# Editing a helical minibinder against a Pseudomonas DUF7683 protein

The binder covers a surface where several strands meet loops and a short stretch of helix. Aromatic side chains lie among acidic ones here, and some backbone groups are open to hydrogen bonding. The target is a DUF7683 domain-containing protein from Pseudomonas, and the sequence shown may be just one domain of it.

Target sequence: MKHYITGYNIGEDAQVFKVRLPLQLAELREIMQWPDDSYCVYDNELDDNQARKIGKLSGIELPDKLDFFLTTESD

The starting design is a helical minibinder of 85 residues: SVKNGLLAISRRFGGNLTEEHARIQARKIIHLAREAYEERGGSLRDAAREAVRKVLAQIEPDVLAKASDSDLDDAVDAVVARVNQ

Co-folded model of the target and the binder:
Amino acid sequence: MKHYITGYNIGEDAQVFKVRLPLQLAELREIMQWPDDSYCVYDNELDDNQARKIGKLSGIELPDKLDFFLTTESD
Amino acid sequence: SVKNGLLAISRRFGGNLTEEHARIQARKIIHLAREAYEERGGSLRDAAREAVRKVLAQIEPDVLAKASDSDLDDAVDAVVARVNQ
């Protein structure tokens, strides 16, 4: 599985940001506080704290003023 | 709406898609359809159907397996309408 952080302009359906994450499912589960791993099949909205943690752990500089999501793609 | 189209498919075929997940997946579907259409051309409706099928295959594959192509039409039409805005 490949994990990405995606970003959309607020109030729009247009994706303007997508970066692959070097994080494993176990790290994402902890950040997301999922009840179980099956939640990773959905795109999940990130609150400000979750996005900040992902950016810090991944060494990724996140643009301002976007809605961020965690997305997973099957290999 | 795309959200309501996804919810209807999930509920009809025994899925567990929540309204929150449906809203978020709808945004992804619209993006995938637009991206595929812009990169490959062809029919927007075909790109929309491909996007709906791709997302359902990941989130609720058993639901997709039970649904016919025509069962997806309302969601596909909603995606087309949204991309054309």

All structures and outcomes here are computed predictions, not measurements.

At the start, the binder's second helix supplies most of the interface. Its His21 and Gln25 lie against target Tyr42, Ile24 and Lys28 meet target Asp43, and Arg27 rests on target Tyr8 and Phe69. Binder Arg23 pairs with target Glu45, while Ile30 and His31 touch the target loop carrying Asp13 and Gln15. From the binder's third helix, Gln58 and Ile59 reach target Val41, and from the fifth, Arg82 reaches target Asp13. Each trial makes one edit to the running best, which is initially this design.

## Trial 1: arginine 82 to asparagine

The edit modeled here is arginine 82 to asparagine, and it appears to impair binding. In the fifth helix, Arg82 forms a salt bridge with target Asp13. Asparagine, shorter and neutral, only grazes that residue. Binder Arg27 picks up a contact with Asp13, but this apparently does not make up for the lost interaction. Arg82 stays.

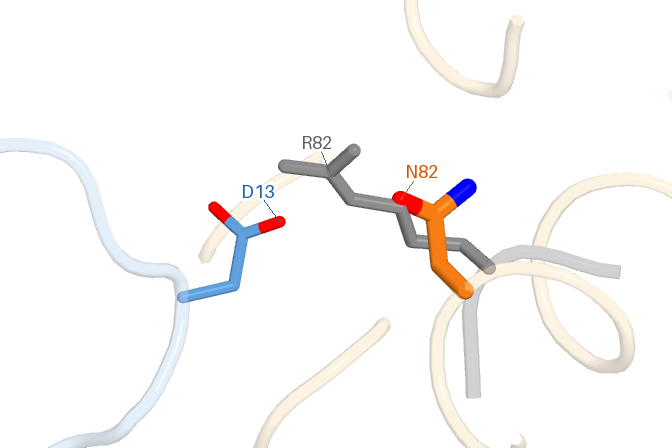
Arginine 82 to asparagine beside target Asp13, with the old side chain in gray, the new one in orange and the target in blue. The close-ups each come from a single predicted structure, whose polar contacts are dashed; a bond that most other predictions lack is treated as absent in the text.

## Trial 2: isoleucine 59 to leucine

Next is isoleucine 59 to leucine, and predicted affinity falls sharply. Ile59, in the third helix, sits against target Val41 and Tyr42. With leucine, the binder can no longer be placed reliably, so there are no new contacts to read. The two side chains match in size and are both hydrophobic, which suggests that the position of the branch matters. The edit is dropped.

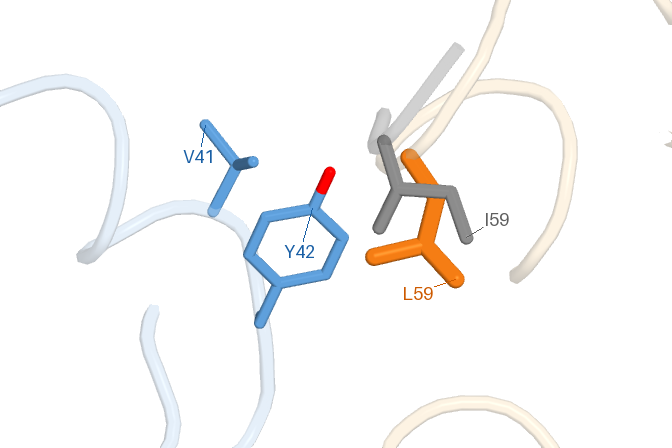
Isoleucine 59 to leucine, with target Val41 and Tyr42.

## Trial 3: isoleucine 24 to arginine

Changing isoleucine 24 to arginine seems to hurt predicted binding badly. Ile24 extends from the second helix onto target Asp43 and Phe69, whereas the variant has no dependable bound arrangement. Arginine might look attractive with acids nearby, but a long, charged side chain probably cannot reproduce compact packing against a phenyl ring. Ile24 is kept.

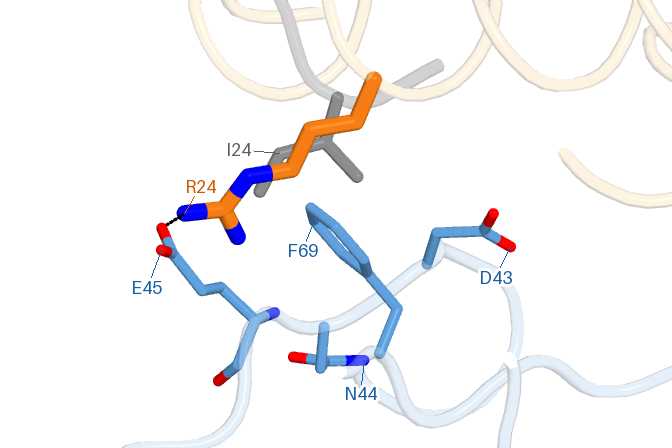
Isoleucine 24 to arginine, with target Asp43, Asn44, Glu45 and Phe69.

## Trial 4: lysine 28 to isoleucine

After lysine 28 to isoleucine, the modeled interface is plausibly far less stable. Lys28, in the second helix, lies along target Asp43, forms a salt bridge with it and hydrogen bonds to target Thr71. Isoleucine can make neither polar interaction and would put hydrocarbon beside a carboxylate. That is a likely explanation, though the variant's placement is too uncertain to confirm it. The running best is unchanged.

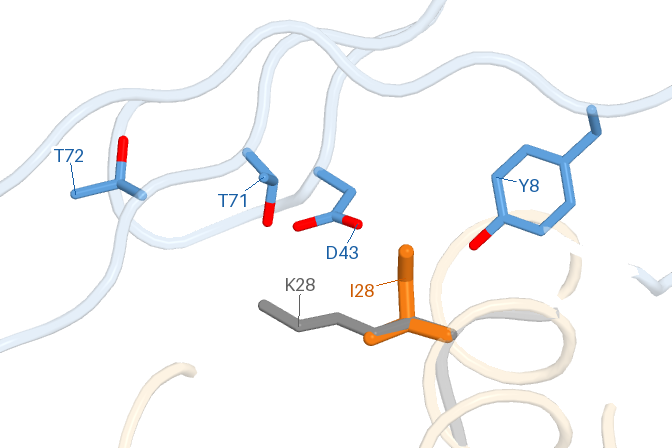
Lysine 28 to isoleucine, superimposed on the earlier design's pose, with target Tyr8, Asp43, Thr71 and Thr72.

## Trial 5: arginine 27 to glycine

Modeling arginine 27 to glycine suggests a severe loss of binding. Arg27 covers target Tyr8 and Phe69, and without it no convincing complex emerges. Glycine takes away the whole side chain and also tends to loosen a helix, so this trial alone cannot separate lost packing from a weakened second helix. The edit is not carried forward.

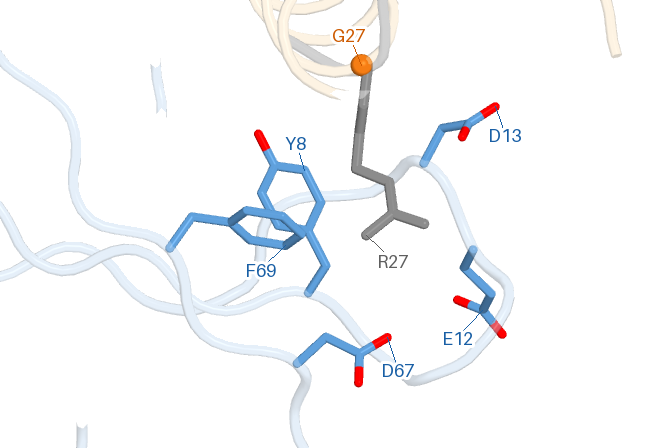
Arginine 27 to glycine, overlaid on the earlier design's pose, with target residues including Tyr8, Asp13 and Phe69.

## Trial 6: arginine 82 to histidine

With arginine 82 to histidine, predicted affinity is roughly maintained. The salt bridge to target Asp13 becomes a hydrogen bond to the same residue. Taken with the asparagine result, this suggests that the position needs a polar group that properly reaches Asp13, and that a full positive charge is optional. With no clear gain, the running best keeps arginine.

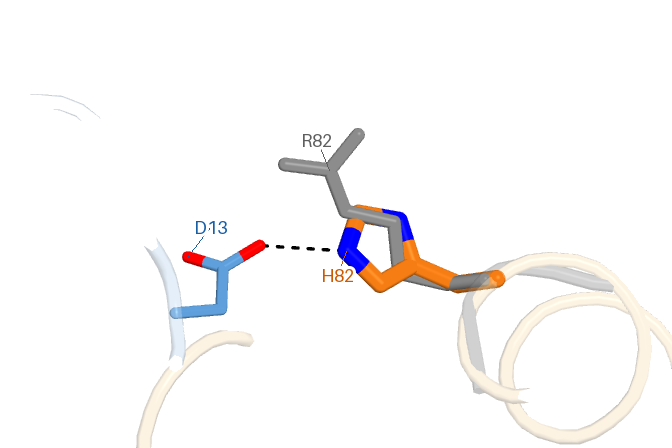
Arginine 82 to histidine, with target Asp13.

## Trial 7: glutamine 25 to phenylalanine

The change of glutamine 25 to phenylalanine is predicted to hurt a great deal. Gln25, in the second helix, leans on target Tyr42 and hydrogen bonds to the backbone of target Asp43. Phenylalanine could in principle pack with a tyrosine, but it is bulkier and has no group to make that bond. Either feature may explain why the variant finds no well-defined position. Gln25 remains.

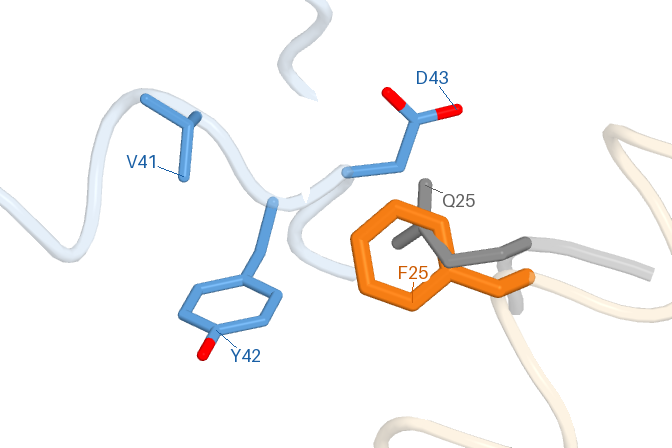
Glutamine 25 to phenylalanine, with target Val41, Tyr42 and Asp43.

## Trial 8: arginine 27 to alanine

The computed interface after arginine 27 to alanine looks much less stable. As with glycine, the docking becomes unreliable. Alanine is a good helix former, however, so backbone flexibility is unlikely to explain both results. The simpler inference is that target Tyr8 and Phe69 need a substantial side chain lying across them. The starting design is still the running best.

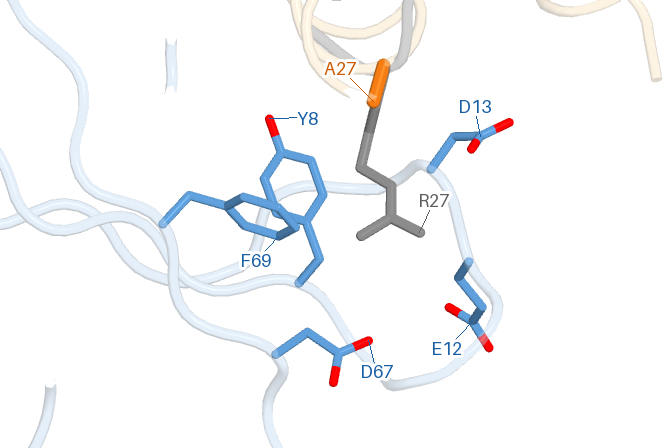
Arginine 27 to alanine, placed on the earlier design's pose, with target residues including Tyr8, Asp13 and Phe69.

## Trial 9: histidine 21 to glycine

Here the modeled edit is histidine 21 to glycine, and it appears to weaken binding greatly. Early in the second helix, His21 sets its ring against target Tyr39 and Tyr42. The glycine variant yields no trustworthy complex. Losing that aromatic packing is a plausible cause, though a more flexible helix could contribute. His21 is retained.

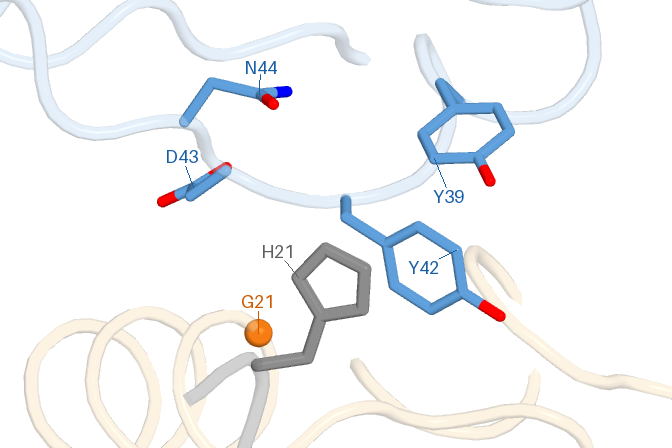
Histidine 21 to glycine, with target Tyr39, Tyr42, Asp43 and Asn44.

## Trial 10: isoleucine 59 to phenylalanine

For isoleucine 59 to phenylalanine, computed affinity is far worse. A large ring replaces the side chain that meets target Val41 and Tyr42, and the binder's position becomes uncertain. Since leucine also does poorly, hydrophobicity alone seems insufficient. Isoleucine's shape may matter for the fit to the target or for packing within the binder. It stays in place.

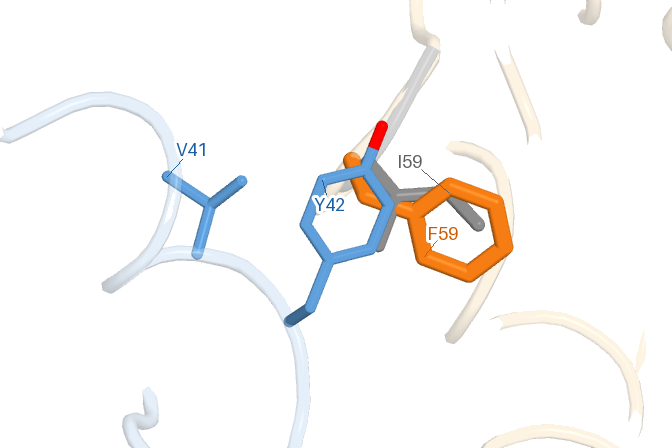
Isoleucine 59 to phenylalanine, with target Val41 and Tyr42.

## Trial 11: glutamine 25 to lysine

Changing glutamine 25 to lysine seems to do serious harm to predicted binding. No reliable complex remains to inspect. Target Asp43 is acidic, but glutamine's hydrogen bond goes to its backbone, and a charged amine is probably a poor substitute for a neutral, planar amide beside target Tyr42. Like phenylalanine, lysine lacks that amide. The edit is discarded.

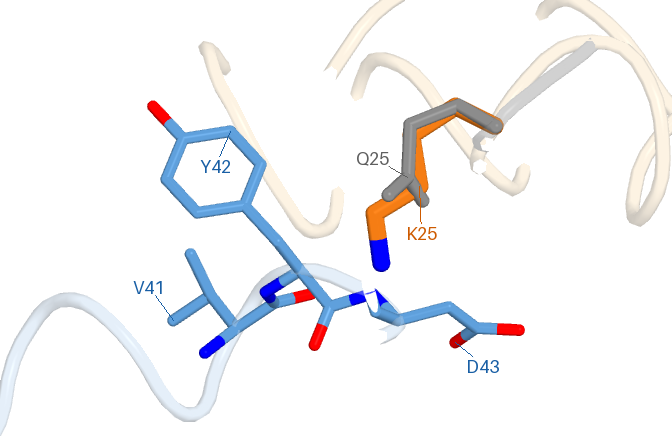
Glutamine 25 to lysine, superimposed on the earlier design's pose, with target Val41, Tyr42 and Asp43.

## Trial 12: glutamine 58 to leucine

After glutamine 58 to leucine, the modeled interface is plausibly about as stable as before. Gln58, in the third helix, hydrogen bonds to the backbone of target Val41 and Thr72, and leucine packs against those same residues instead. Elsewhere, binder Lys28 gains a hydrogen bond to the Thr72 backbone, and binder His31 bonds to target Gln15. The gains and losses may simply balance. The running best keeps glutamine.

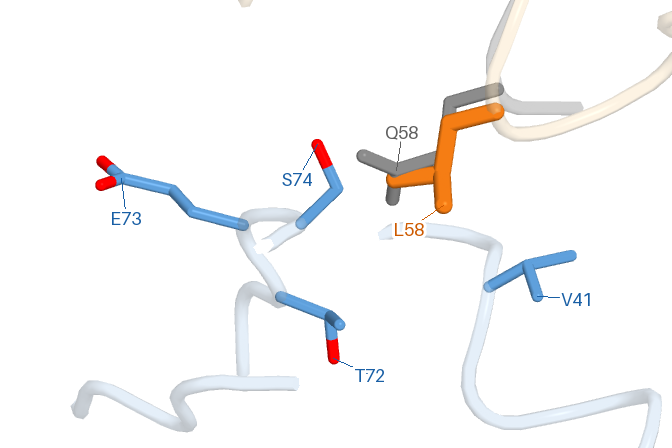
Glutamine 58 to leucine, with target Val41, Thr72, Glu73 and Ser74.

## Trial 13: arginine 27 to tyrosine

Modeling arginine 27 to tyrosine suggests a large gain in binding. Tyrosine preserves the contacts with target Tyr8 and Phe69 and also meets target Asp13. Along the same helix, binder Ile24 now touches target Asn44 and Glu45, and binder Arg34 hydrogen bonds to the Asp13 backbone.

A broad, rigid ring probably suits the aromatic patch better than a flexible arginine does, and it may help seat the helix on either side. That reading also fits the losses with glycine and alanine. The Tyr27 design becomes the running best.

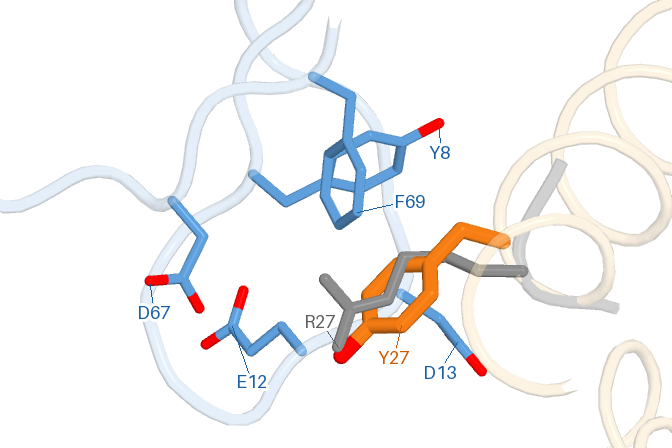
Arginine 27 to tyrosine, with target residues including Tyr8, Asp13 and Phe69.

## Trial 14: tyrosine 27 to aspartate

Next comes tyrosine 27 to aspartate, and predicted affinity drops steeply. The ring that spans target Tyr8, Asp13 and Phe69 is gone, and the binder has no clear docking position. Aspartate is probably too short to cover the patch, and its charge may be repelled by target Glu12 and Asp13. Tyr27 is carried forward.

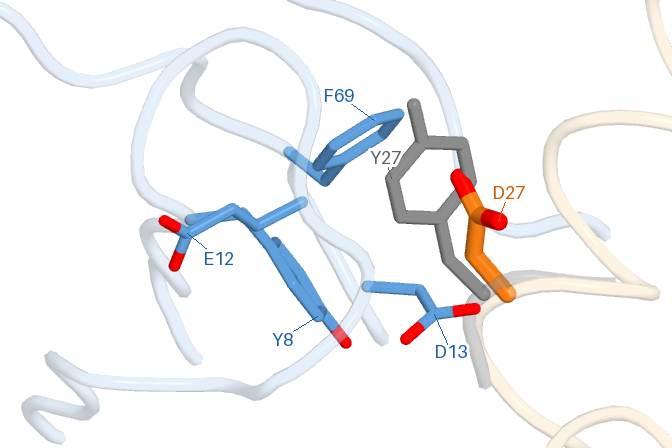
Tyrosine 27 to aspartate, overlaid on the earlier design's pose, with target Tyr8, Glu12, Asp13 and Phe69.

## Trial 15: isoleucine 30 to methionine

The change of isoleucine 30 to methionine seems to help predicted binding. Both side chains, about a helical turn beyond Tyr27, rest against target Asp13, so the contacts at this position do not explain the gain. What is new is that binder Arg34 lies against target Ala14. Unbranched, flexible methionine may let this end of the helix settle against the loop. The running best now carries Tyr27 and Met30.

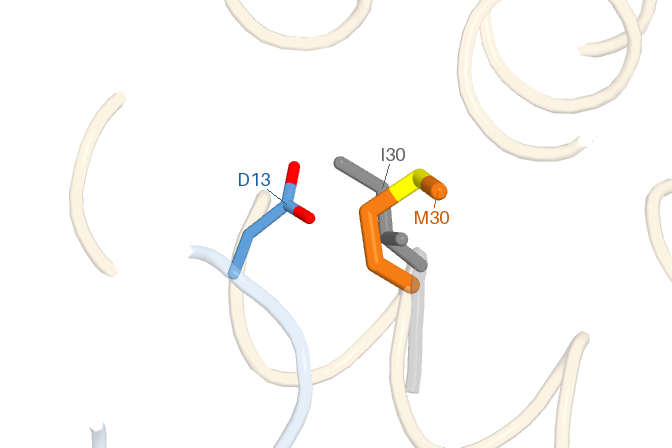
Isoleucine 30 to methionine, with target Asp13.

## Trial 16: arginine 34 to alanine

Following arginine 34 to alanine, the computed interface is plausibly much less stable. In the running best, Arg34 reaches from the second helix across target Asp13 and Ala14, forming a salt bridge with the aspartate and a hydrogen bond to its backbone. Alanine makes no consistent contact, and binder Tyr27 also loses touch with Asp13. Arg34 therefore seems to hold this loop against the helix, and it is kept.

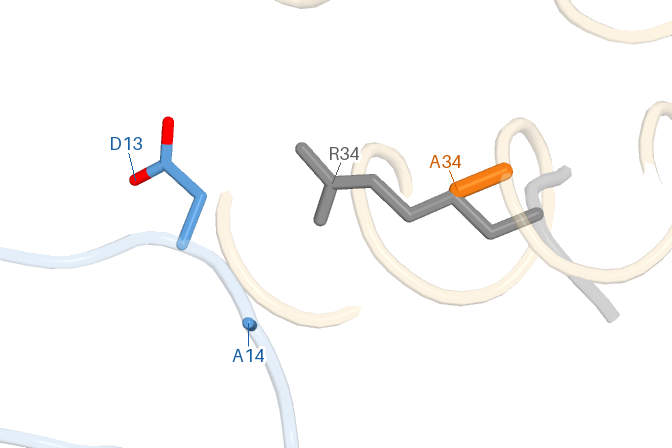
Arginine 34 to alanine, with target Asp13 and Ala14.

## Trial 17: glutamine 25 to tyrosine

The edit modeled here is glutamine 25 to tyrosine, and it appears to impair binding severely. Tyrosine still touches target Asp43 and hydrogen bonds to its backbone, but gives up the contact with target Tyr42. Binder Leu17 and His21 also lose Tyr42, and binder Lys28 loses its hydrogen bond to target Thr71.

A backbone hydrogen bond alone is evidently not enough. Together with phenylalanine and lysine, this suggests that glutamine suits the site by making that bond while fitting neatly beside Tyr42. The edit is dropped.

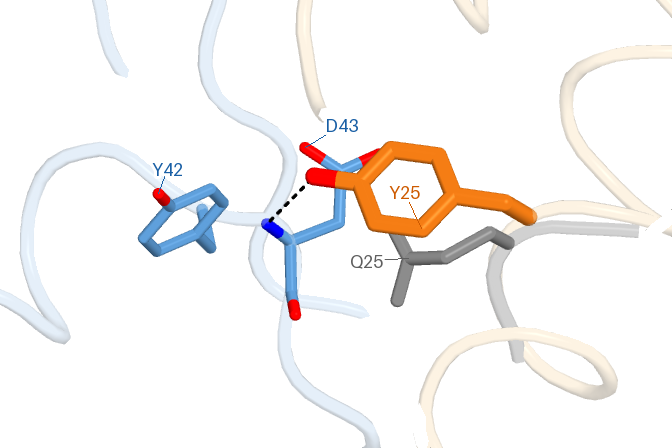
Glutamine 25 to tyrosine, with target Tyr42 and Asp43.

## The final design

The overall best comes from trial 15 and combines arginine 27 to tyrosine with isoleucine 30 to methionine. It is predicted to bind far better than the starting design, and its interface is modeled with confidence.

Final sequence: SVKNGLLAISRRFGGNLTEEHARIQAYKIMHLAREAYEERGGSLRDAAREAVRKVLAQIEPDVLAKASDSDLDDAVDAVVARVNQ

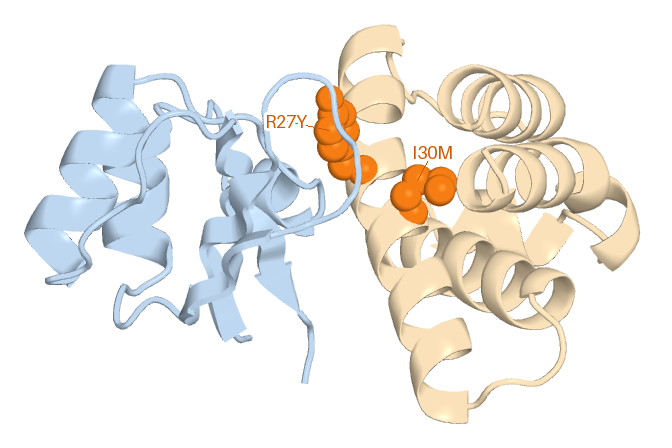
The whole final complex, with the target in pale blue, the binder in pale orange and the changed side chains, Tyr27 and Met30, as orange spheres.

## What this target wants from a binder

The predictions favor a helix that covers the target's aromatic residues while pairing with the acids beside them. At binder position 27, tyrosine is the best side chain tried for spanning target Tyr8, Asp13 and Phe69. Against the Asp13 loop, the predictions prefer methionine to isoleucine at position 30, a long, basic arginine at 34, and a polar side chain with enough reach, arginine or histidine, at 82.

Around target Tyr42 and Asp43, they favor the binder's original residues: a histidine ring at 21, compact isoleucines at 24 and 59, a glutamine amide at 25, and a lysine at 28 that links target Asp43 and Thr71. Binder position 58 is more tolerant, accepting glutamine or leucine.

On the binder, the predictions argue against small or acidic residues at 27, aromatic rings or lysine at 25, leucine or phenylalanine at 59, a hydrophobic replacement at 28, asparagine at 82, and stripping the side chain from 21 or 34. Although the target surface is acidic, adding positive charge at 24 or 25 is heavily disfavored, so local shape appears to count for more than overall charge.